The target is a DUF4251 domain-containing protein from Larkinella: MTRFYHLALLLLLLTSPVVAQRITMRELIDMTRLKTAQVDSCLFQKGFVFKNRSESVANPASIYEFQPFPFLGDLTHTTTLIQYIGNDQLGLLNFQQPSKTRQSALRNELIAMGFKPAETVAGSEFTERQIYYKAKIVVSFKPADSGNGIAGHYTGYSISIHHQRQM

The starting antibody Fv, its chains prefixed H: and L: and numbered sequentially (target residues carry no prefix), is: VH: EVQLVESGGGLVKPGGSLRLSCAASGYTLSNYVMHWVRQAPGKGLEWIGYIKFSDGETHYNEKFKTRFTISVDKAKNSAYLQMNSLRAEDTAVYYCTRSLEPLPIFDYWGQGTLVTVSS VL: DIQMTQSPSSLSASVGDRVTITCRASEDIDFYLAWYQQKPGKVPKLLIYDFFQLETGVPSRFSGTGSGTDYTLTISSLQPEDVATYFCQQHYDYPWTFGQGTKLEIK

Co-folded model of the target and the binder:
């Protein structure tokens, strides 16, 4: 009896997919104020790992990419968080993922936090940009193209969060 | 359909005054900021200043602050640029352009109106 | 004032070429830079804004890179409809300022 429980528990751990935990809208916004090491720590608790530091032609240190922990399948390539580092540590955070339902849920969370639309929002398909703001925090919901030119490659959904400098 | 239509350009003598108008339609104006930008012949663009439709708040490029005034008439959905003490170097095409209140980027531009300052 | 200097002032290229246009700020502008396209006889059109975000409806052959004072607009494969003047604009600090423009022509 005890021996079968331990084996069954071990088999459940071995067969369970490693899935990135749901990141809330509040957590995304809070991370815009964090240094990369703190973002990495928060995301690690959510099942994300640092994947890449992308270099620009002019500055090699500005862009950090995080993806869900690798497992079998394509899910890790369709969910990405990218941090752009600004001088004031108030850079841009971009979160891409494949689910329209999740995109709608994150927008609803944002609205519940008191964010207002910057322009009249049309429809729930996210085919056009939808910009929300509160104080100096600007949040954009946009379509994303995760593939390029390969037959039927998917587009996803993007959220960009940054801080207004002036105005 | 978003539309910005400038008017009021023309020929004026140095030292004169001119008032430009920008009629806006096709969107909810209270969420936007109206800017004036000019382009002299053969020159780059120059930002003049803005006014918020929501509360009338203005901000000016210091270069123009003493001679140019931006105002709004909410009832007419219009913004205005009052230009005084005009000089030859003020000859330019004047554009109105809008930005979102949280993003000072110009996503829609009017066609422009030509102001010529000449004796 | 933050001065924006573009280079080159004009450029000729063939359809399919990779085109780059640079914009240099006199001070660090921390990614607060927009790129505009102005076709002959038309009003300016926003292409790219803060942190290299592509405006909705802009083809993916347009991209931005850079940091600090040096920024680049790239067209990965030039198309005939890309004949235009391109200019940058910073909004890091008042007054907001524009580059002088780069005129792009097809050979």
């Amino acid at each position: 009896m005890t021996r079968f429980y331990h084996l069954a528990l071990l088999l459940l751990l071995l067969t369970s997919p490693v899935v990135a935990q749901r990141i809330t809208m509040r957590e995304l916004i809070d991370m815009t104020r964090l240094k990369t090491a703190q973002v990495d720590s928060c995301l690690f608790q959510k099942g994300f790992v640092f994947k890449n530091r992308s270099e620009s032609v002019a500055n090699p240190a500005s862009i950090y990419e995080f993806q869900p922990f690798p497992f079998l399948g394509d899910l890790t390539h369709t969910t990405t968080l990218i941090q752009y580092i600004g001088n004031d540590q108030l850079g841009l955070l971009n979160f891409q993922q494949p689910s329209k339902t999740r995109q709608s849920a994150l927008r609803n969370e944002l609205i519940a936090m008191g964010f207002k639309p910057a322009e009249t929002v049309a429809g729930s398909e996210f085919t056009e940009r939808q910009i929300y703001y509160k104080a100096k925090i600007v949040v954009s919901f946009k379509p994303a193209d995760s593939g390029n030119g390969i037959a039927g490659h998917y587009t996803g959904y993007s959220i960009s969060i940054h801080h207004q400098r002036q105005m | 359909e978003v539309q910005l239509v400038e008017s009021g350009g023309g020929l004026v003598k140095p030292g004169g005054s001119l008032r430009l108008s920008c009629a806006a339609s096709g969107y909810t104006l209270s969420n936007y900021v109206m800017h004036w930008v000019r382009q002299a012949p053969g020159k780059g663009l120059e930002w003049i200043g803005y006014i918020k439709f929501s509360d009338g708040e203005t901000h000016y490029n210091e270069k123009f602050k003493t001679r140019f005034t931006i105002s709004v008439d909410k009832a007419k959905n219009s913004a205005y640029l009052q230009m005084n003490s005009l000089r030859a170097e003020d000859t330019a095409v004047y554009y109105c352009t809008r930005s979102l209140e949280p993003l000072p980027i110009f996503d829609y531009w009017g066609q422009g109106t030509l102001v010529t300052v000449s004796s | 004032d933050i001065q924006m200097t573009q280079s080159p002032s004009s450029l000729s290229a063939s359809v399919g070429d990779r085109v780059t246009i640079t914009c240099r700020a006199s001070e660090d502008i921390d990614f607060y830079l927009a790129w505009y396209q102005q076709k002959p006889g038309k009003v300016p059109k926003l292409l790219i804004y803060d942190f290299f975000q592509l405006e909705t409806g802009v083809p993916s052959r347009f991209s931005g890179t850079g940091s600090g004072t040096d920024y680049t607009l790239t067209i990965s494969s030039l198309q005939p409809e890309d004949v235009a003047t391109y200019f940058c604009q910073q909004h890091y600090d008042y007054p907001w300022t524009f580059g002088q423009g780069t005129k792009l022509e097809i050979k």

All structures and binding outcomes here are computed, not measured.

Problem: L:Phe51 in CDR-L2 packs against Tyr84, Gly91 and Leu92, while L:Tyr92 in CDR-L3 makes backbone hydrogen bonds to Arg165 and Gln166. How does predicted binding shift, if at all, with L:Phe51→Tyr/L:Tyr92→His?

Solution: It shifts downward. L:Tyr51 keeps only Tyr84, and L:His92 holds Arg165 but loses Gln166. The added hydroxyl may suit the greasy Leu92 patch poorly, though either mutation could be responsible.

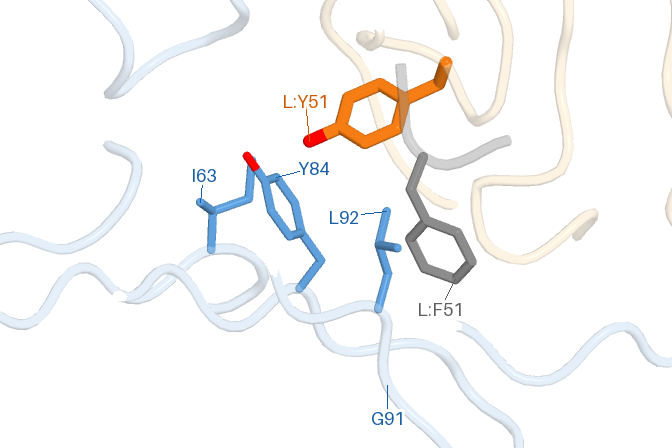
L:Phe51→Tyr beside Tyr84, Gly91 and Leu92, with the old side chain gray, the new one orange and the target blue. Throughout, dashed lines are the polar contacts of just the one model drawn; only those that persist from model to model count as bonds in the text.

Problem: H:Pro104 in CDR-H3 rests on Met167, and L:Tyr94 in CDR-L3 on Gln166. Does H:Pro104→Asn/L:Tyr94→Asp make a weaker predicted binder?

Solution: Yes, a weaker one. H:Asn104 still meets Met167, but L:Asp94 has no stable contact. Losing the ring's broad surface, or proline's stiffening of the loop, may explain it.

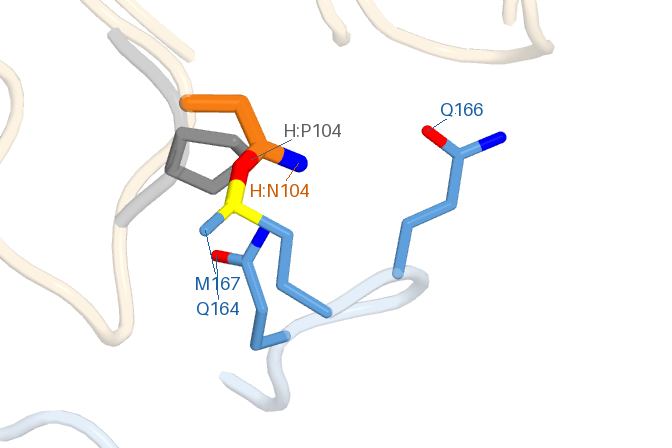
H:Pro104→Asn beside Gln164, Gln166 and Met167.

Problem: H:Asn31 in CDR-H1 grazes Ala118 and Glu119, and H:Tyr50 in CDR-H2 touches Met167. In CDR-H3, H:Pro102 packs against Ala118 and Tyr133, and H:Leu103 against Val138. Does H:Asn31→Phe/H:Tyr50→Gly/H:Pro102→Tyr/H:Leu103→Tyr compromise modelled binding?

Solution: Yes, it does. H:Phe31 picks up Ala118 and Tyr133, but H:Gly50 loses contact. Both new tyrosines lie against Gln164, away from the old partners, suggesting that their bulk displaces CDR-H3.

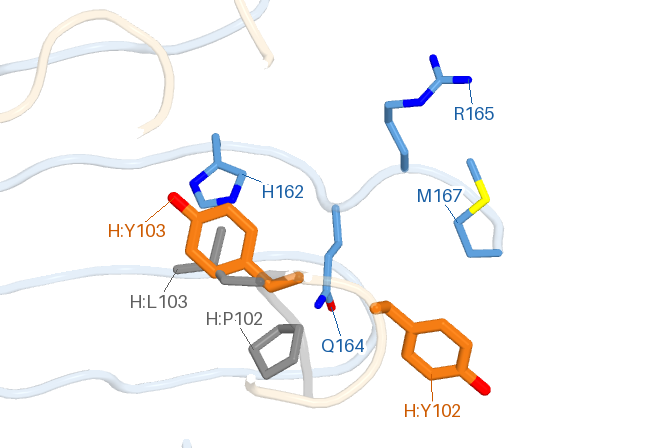
H:Pro102→Tyr/H:Leu103→Tyr near His162, Gln164 and Met167, with the old binder laid onto the new pose.

Problem: H:Glu101 in CDR-H3 brushes Tyr133 and Met167; H:Leu103, H:Pro104 and L:Tyr94 touch Val138, Met167 and Gln166, respectively. Is H:Glu101→Thr/H:Leu103→Tyr/H:Pro104→Thr/L:Tyr94→Ser expected to keep, gain or lose binding?

Solution: It is likely to lose a great deal. No reliable pose emerges, so contacts cannot explain the loss, though three packing residues change at once.

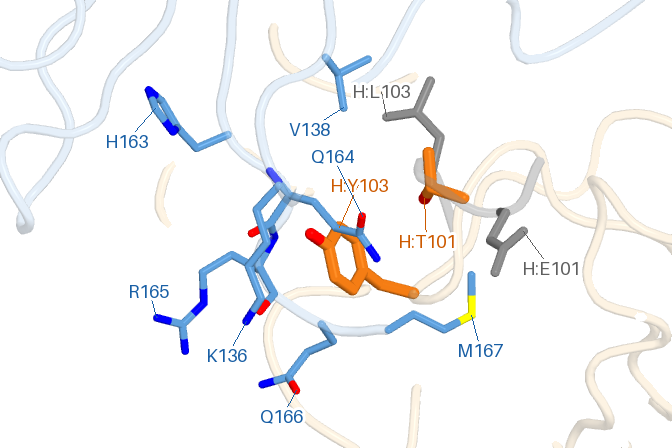
H:Leu103→Tyr/H:Glu101→Thr near Val138, Gln164 and Met167, with the mutant laid onto the earlier pose.

Problem: H:Leu100 in CDR-H3 nestles against Ala118, Glu119 and Ile131. L:Gln53 in CDR-L2 touches Leu92 and hydrogen-bonds to Lys142. H:Asn31 grazes Ala118, and H:Pro104 meets Met167. Would H:Asn31→Ser/H:Leu100→Trp/H:Pro104→Met/L:Gln53→Leu be expected to raise or lower binding?

Solution: Lower it sharply, most likely. The complex cannot be placed with confidence. Tryptophan may be too large for the leucine's site, but this mutant does not isolate it.

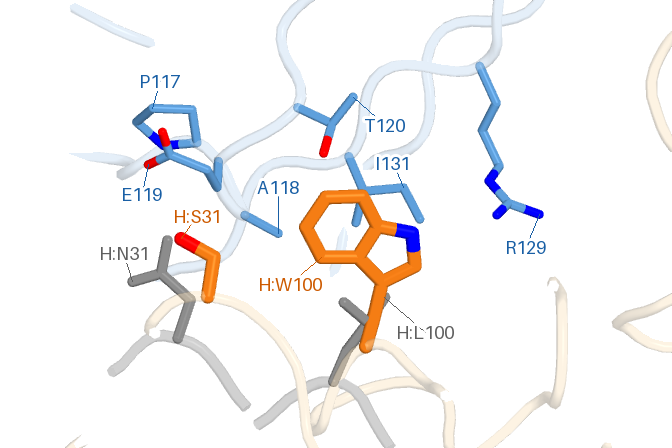
H:Leu100→Trp/H:Asn31→Ser near Ala118, Glu119 and Ile131.

Problem: H:Asp107 in CDR-H3 forms a salt bridge with Arg129 but sits near the like-charged Glu119. H:Glu101 only skims Tyr133 and Met167. Is the predicted effect of H:Glu101→Gln/H:Asp107→Asn on affinity enhancing, neutral or detrimental?

Solution: Enhancing, and this becomes the running best. H:Gln101 packs against Tyr133, while H:Asn107 gives up both the bridge and the repulsion. H:Tyr32 loses its hydrogen bond to Glu119. A neutral amide may settle against the aromatic ring more easily than a carboxylate.

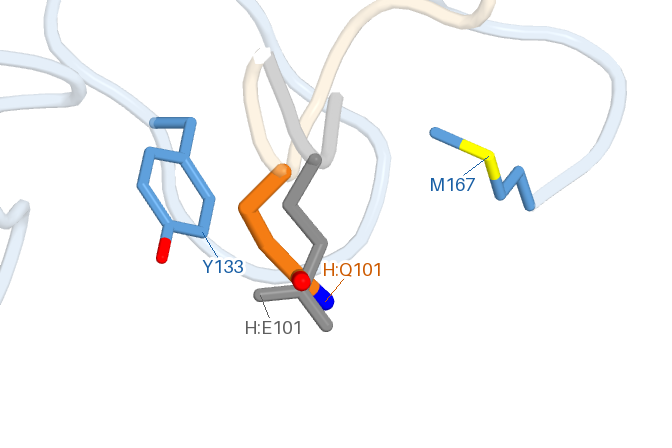
H:Glu101→Gln beside Tyr133 and Met167.

Problem: L:Tyr32 in CDR-L1 hydrogen-bonds to the His163 backbone and leans on Arg165; L:His91 in CDR-L3 grazes Gln164 and Gln166. H:Leu100 covers Ala118 and Glu119, and H:Leu103 covers Val138. How does predicted binding shift with H:Leu100→Asn/H:Leu103→Ser/L:Tyr32→Phe/L:His91→Asn?

Solution: It shifts far downward, with no trustworthy pose. Making both leucines polar and removing the tyrosine's hydroxyl plausibly weakens several anchors together.

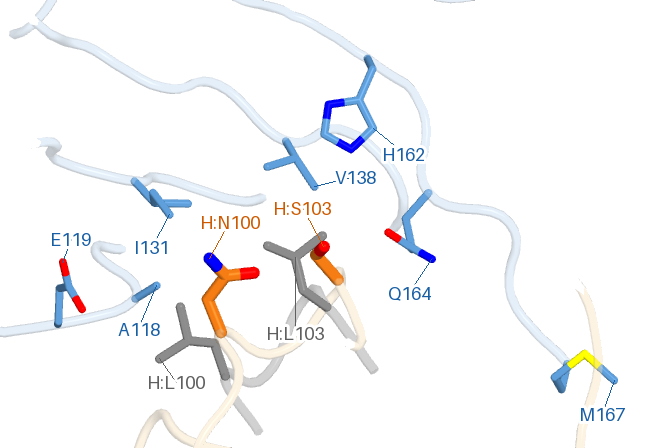
H:Leu100→Asn/H:Leu103→Ser near Ala118, Ile131 and Val138.

Problem: L:Phe51 now contacts Gly91, Leu92 and His162, and L:Tyr32 holds His163 and Arg165. H:Ser99 in CDR-H3 brushes Met167, as framework residue L:Tyr49 does Arg129. Does H:Ser99→Leu/L:Tyr32→Asn/L:Tyr49→Asn/L:Phe51→Ser make a weaker predicted binder?

Solution: Yes, much weaker. No dependable pose remains to show why, although removing three aromatic rings together presumably costs considerable packing surface.

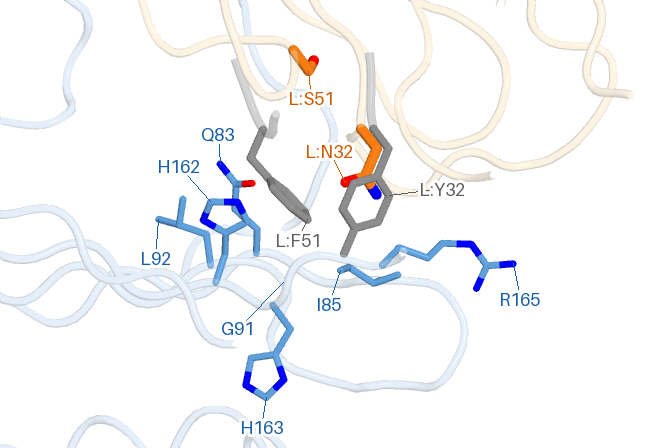
L:Phe51→Ser/L:Tyr32→Asn near Leu92, His162 and Arg165, with the mutant laid onto the earlier pose.

Problem: In CDR-L1, L:Asp30 makes only glancing contact with Ile85, while L:Tyr32 engages His163 and Arg165. Does L:Asp30→Tyr/L:Tyr32→Arg compromise modelled binding relative to the running best?

Solution: No, it is an improvement, and both mutations carry forward. L:Tyr30 spreads over Gly86, Asn87 and Gln89. L:Arg32 hydrogen-bonds to the Gly91 backbone and packs against His162. Added ring surface and a long hydrogen-bond donor apparently outweigh the heavy-chain packing lost at Val138 and Met167.

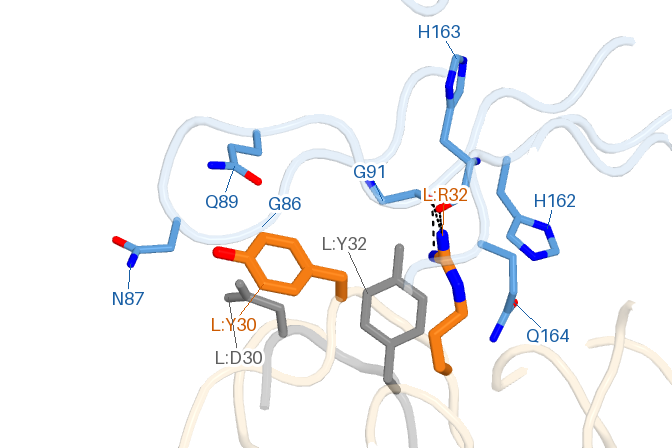
L:Asp30→Tyr/L:Tyr32→Arg beside Asn87, Gln89, Gly91 and His162.

Problem: L:Phe51 lies against Tyr84 and Leu92, and L:Tyr92 against Arg165. Is L:Phe51→Ser/L:Tyr92→Asp expected to keep, gain or lose binding?

Solution: It is likely to keep about the same binding, and the running best stays. L:Ser51 loses contact, while L:Asp92 forms a salt bridge with Arg165. The new charge pair may offset the lost packing, so the ring of L:Phe51 is not indispensable here.

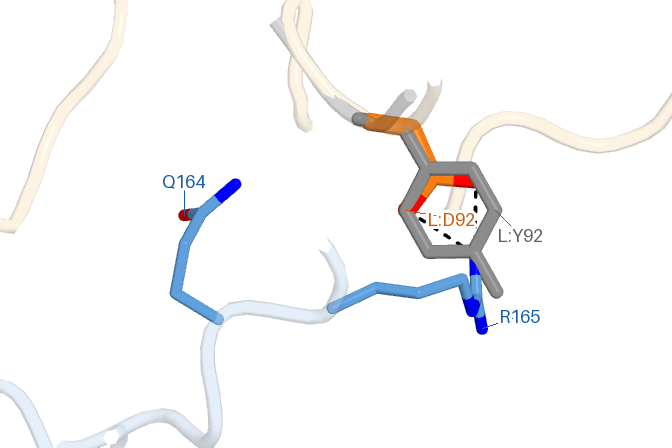
L:Tyr92→Asp beside Gln164 and Arg165.

Problem: L:Tyr30 covers Gly86, Asn87 and Gln89. L:Asp93 in CDR-L3 forms a salt bridge with Arg165 and a hydrogen bond with Gln166. Would L:Tyr30→Phe/L:Asp93→Lys be expected to raise or lower binding?

Solution: Lower it, most likely. L:Phe30 keeps the same packing partners, but L:Lys93 scarcely reaches Arg165 or Gln166. Reversing the charge beside an arginine is the likelier cause.

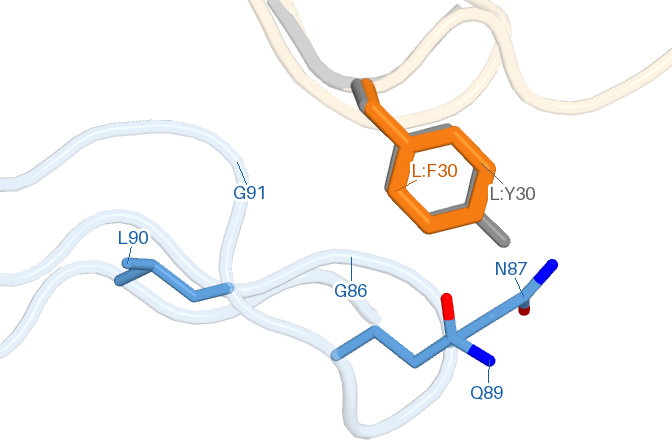
L:Tyr30→Phe beside Gly86, Asn87 and Gln89.

Problem: L:Asp28 in CDR-L1, L:Arg32 and L:Tyr94 hydrogen-bond to the backbones of Asn87, Gly91 and Met167, respectively. L:Phe52 in CDR-L2 rests on Asn148 and Gly149. Is the predicted effect of L:Asp28→Leu/L:Arg32→Gly/L:Phe52→Leu/L:Tyr94→Leu enhancing, neutral or detrimental?

Solution: Strongly detrimental. L:Leu28 and L:Leu94 still touch Asn87 and Gln166, L:Leu52 moves to Tyr84 and Leu92, and L:Gly32 loses contact. All three hydrogen bonds vanish, and nonpolar packing apparently cannot replace them.

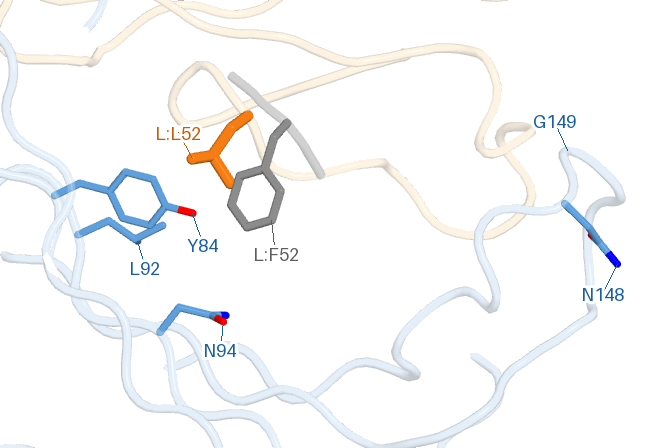
L:Phe52→Leu near Tyr84, Leu92, Asn148 and Gly149.

Problem: H:Asn31 now hydrogen-bonds to the Pro117 backbone and touches Ala118, while H:Met34 in CDR-H1 has no stable contact. H:Asn107 grazes Arg129, and L:Gln53 hydrogen-bonds to Ser160. How does predicted binding shift with H:Asn31→Phe/H:Met34→Ile/H:Asn107→Asp/L:Gln53→Leu?

Solution: It shifts upward, giving a new running best. H:Phe31 covers Ala118, Glu119 and Thr120, and L:Leu53 packs against Lys142 and Asn148. H:Asp107 restores the Arg129 bridge despite nearby Glu119; H:Ile34 stays out of contact. H:Tyr32 regains its bond to Glu119, though H:Gln101 leaves Tyr133. Broader packing may help, but H:Phe31 and L:Leu53 each appeared in a weaker mutant earlier, so accompanying mutations seem to matter.

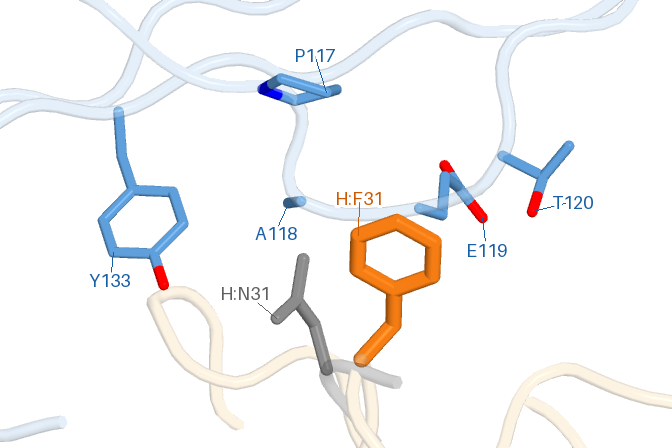
H:Asn31→Phe beside Ala118, Glu119 and Thr120.

Problem: H:Leu103 now only brushes Ile131, His162 and Gln164. L:Tyr49 hydrogen-bonds to Ser140, L:Phe51 covers Tyr84 and Leu92, and L:Tyr92 meets Arg165. Does H:Leu103→Thr/L:Tyr49→Leu/L:Phe51→Val/L:Tyr92→Glu make a weaker predicted binder?

Solution: Yes, far weaker, without a credible pose. A small residue at L:51 with an acid at L:92 was tolerated before, which casts some suspicion on the other two mutations.

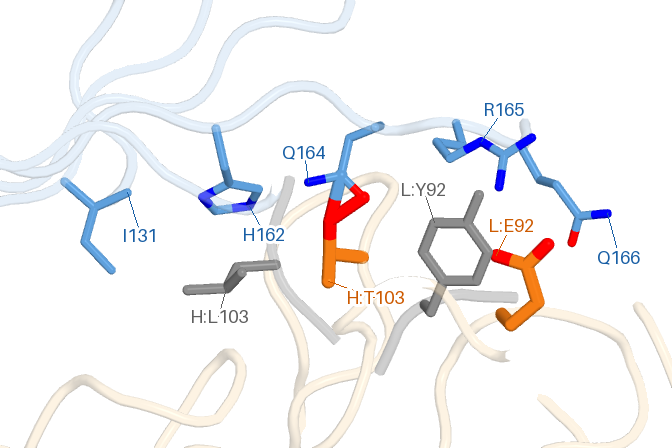
L:Tyr92→Glu/H:Leu103→Thr near Ile131, His162 and Arg165.

Problem: L:Phe31 in CDR-L1 packs against Tyr84, Ile85 and Gly91, while L:Asp93 holds Arg165 and Gln166. Does L:Phe31→Asn/L:Asp93→Asn compromise modelled binding?

Solution: Yes, severely, and the pose becomes uncertain. Removing both a ring from the strand surface and the charge facing Arg165 probably undermines two separate anchors.

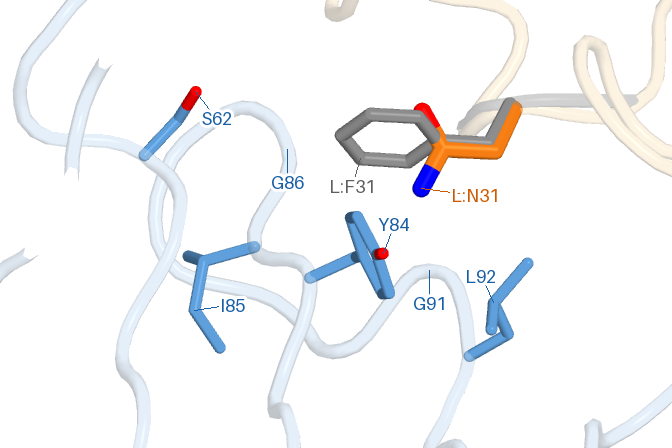
L:Phe31→Asn near Tyr84, Ile85 and Gly91, with the mutant laid onto the earlier pose.

The best design overall carries H:Asn31→Phe/H:Met34→Ile/H:Glu101→Gln/L:Asp30→Tyr/L:Tyr32→Arg/L:Gln53→Leu, with H:Asp107 restored. It has a confidently modelled interface and is predicted to bind far better than the start: VH: EVQLVESGGGLVKPGGSLRLSCAASGYTLSFYVIHWVRQAPGKGLEWIGYIKFSDGETHYNEKFKTRFTISVDKAKNSAYLQMNSLRAEDTAVYYCTRSLQPLPIFDYWGQGTLVTVSS VL: DIQMTQSPSSLSASVGDRVTITCRASEDIYFRLAWYQQKPGKVPKLLIYDFFLLETGVPSRFSGTGSGTDYTLTISSLQPEDVATYFCQQHYDYPWTFGQGTKLEIK

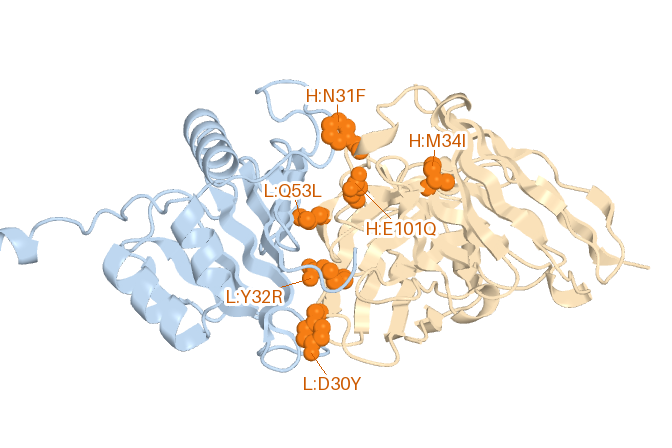
The final complex, with the target pale blue, the binder pale orange and side chains that differ from the start as orange spheres.

The predictions favor aromatic rings at L:30 and L:31 over the target's Tyr84–Asn87 stretch, with L:Asp28 and L:Arg32 bonding to exposed backbone. At the target's end, they favor L:Asp93 opposite Arg165 and L:Tyr94 against Gln166 and Met167. Around Ala118 and Glu119, they favor nonpolar packing from H:Phe31, H:Leu100 and H:Pro102. L:Tyr49 supplies a hydrogen bond to Ser140, L:Leu53 covers Lys142 and Asn148, and the acids L:Glu55 and H:Asp107 meet Arg129, although the latter can be traded away.

The predictions argue against removing the negative charge at L:93, shrinking L:32, or replacing H:Leu100, H:Leu103, H:Pro104, L:Tyr49 or L:Tyr94. Every mutant that does so fares worse, but each carries several mutations, so no single position's share is established.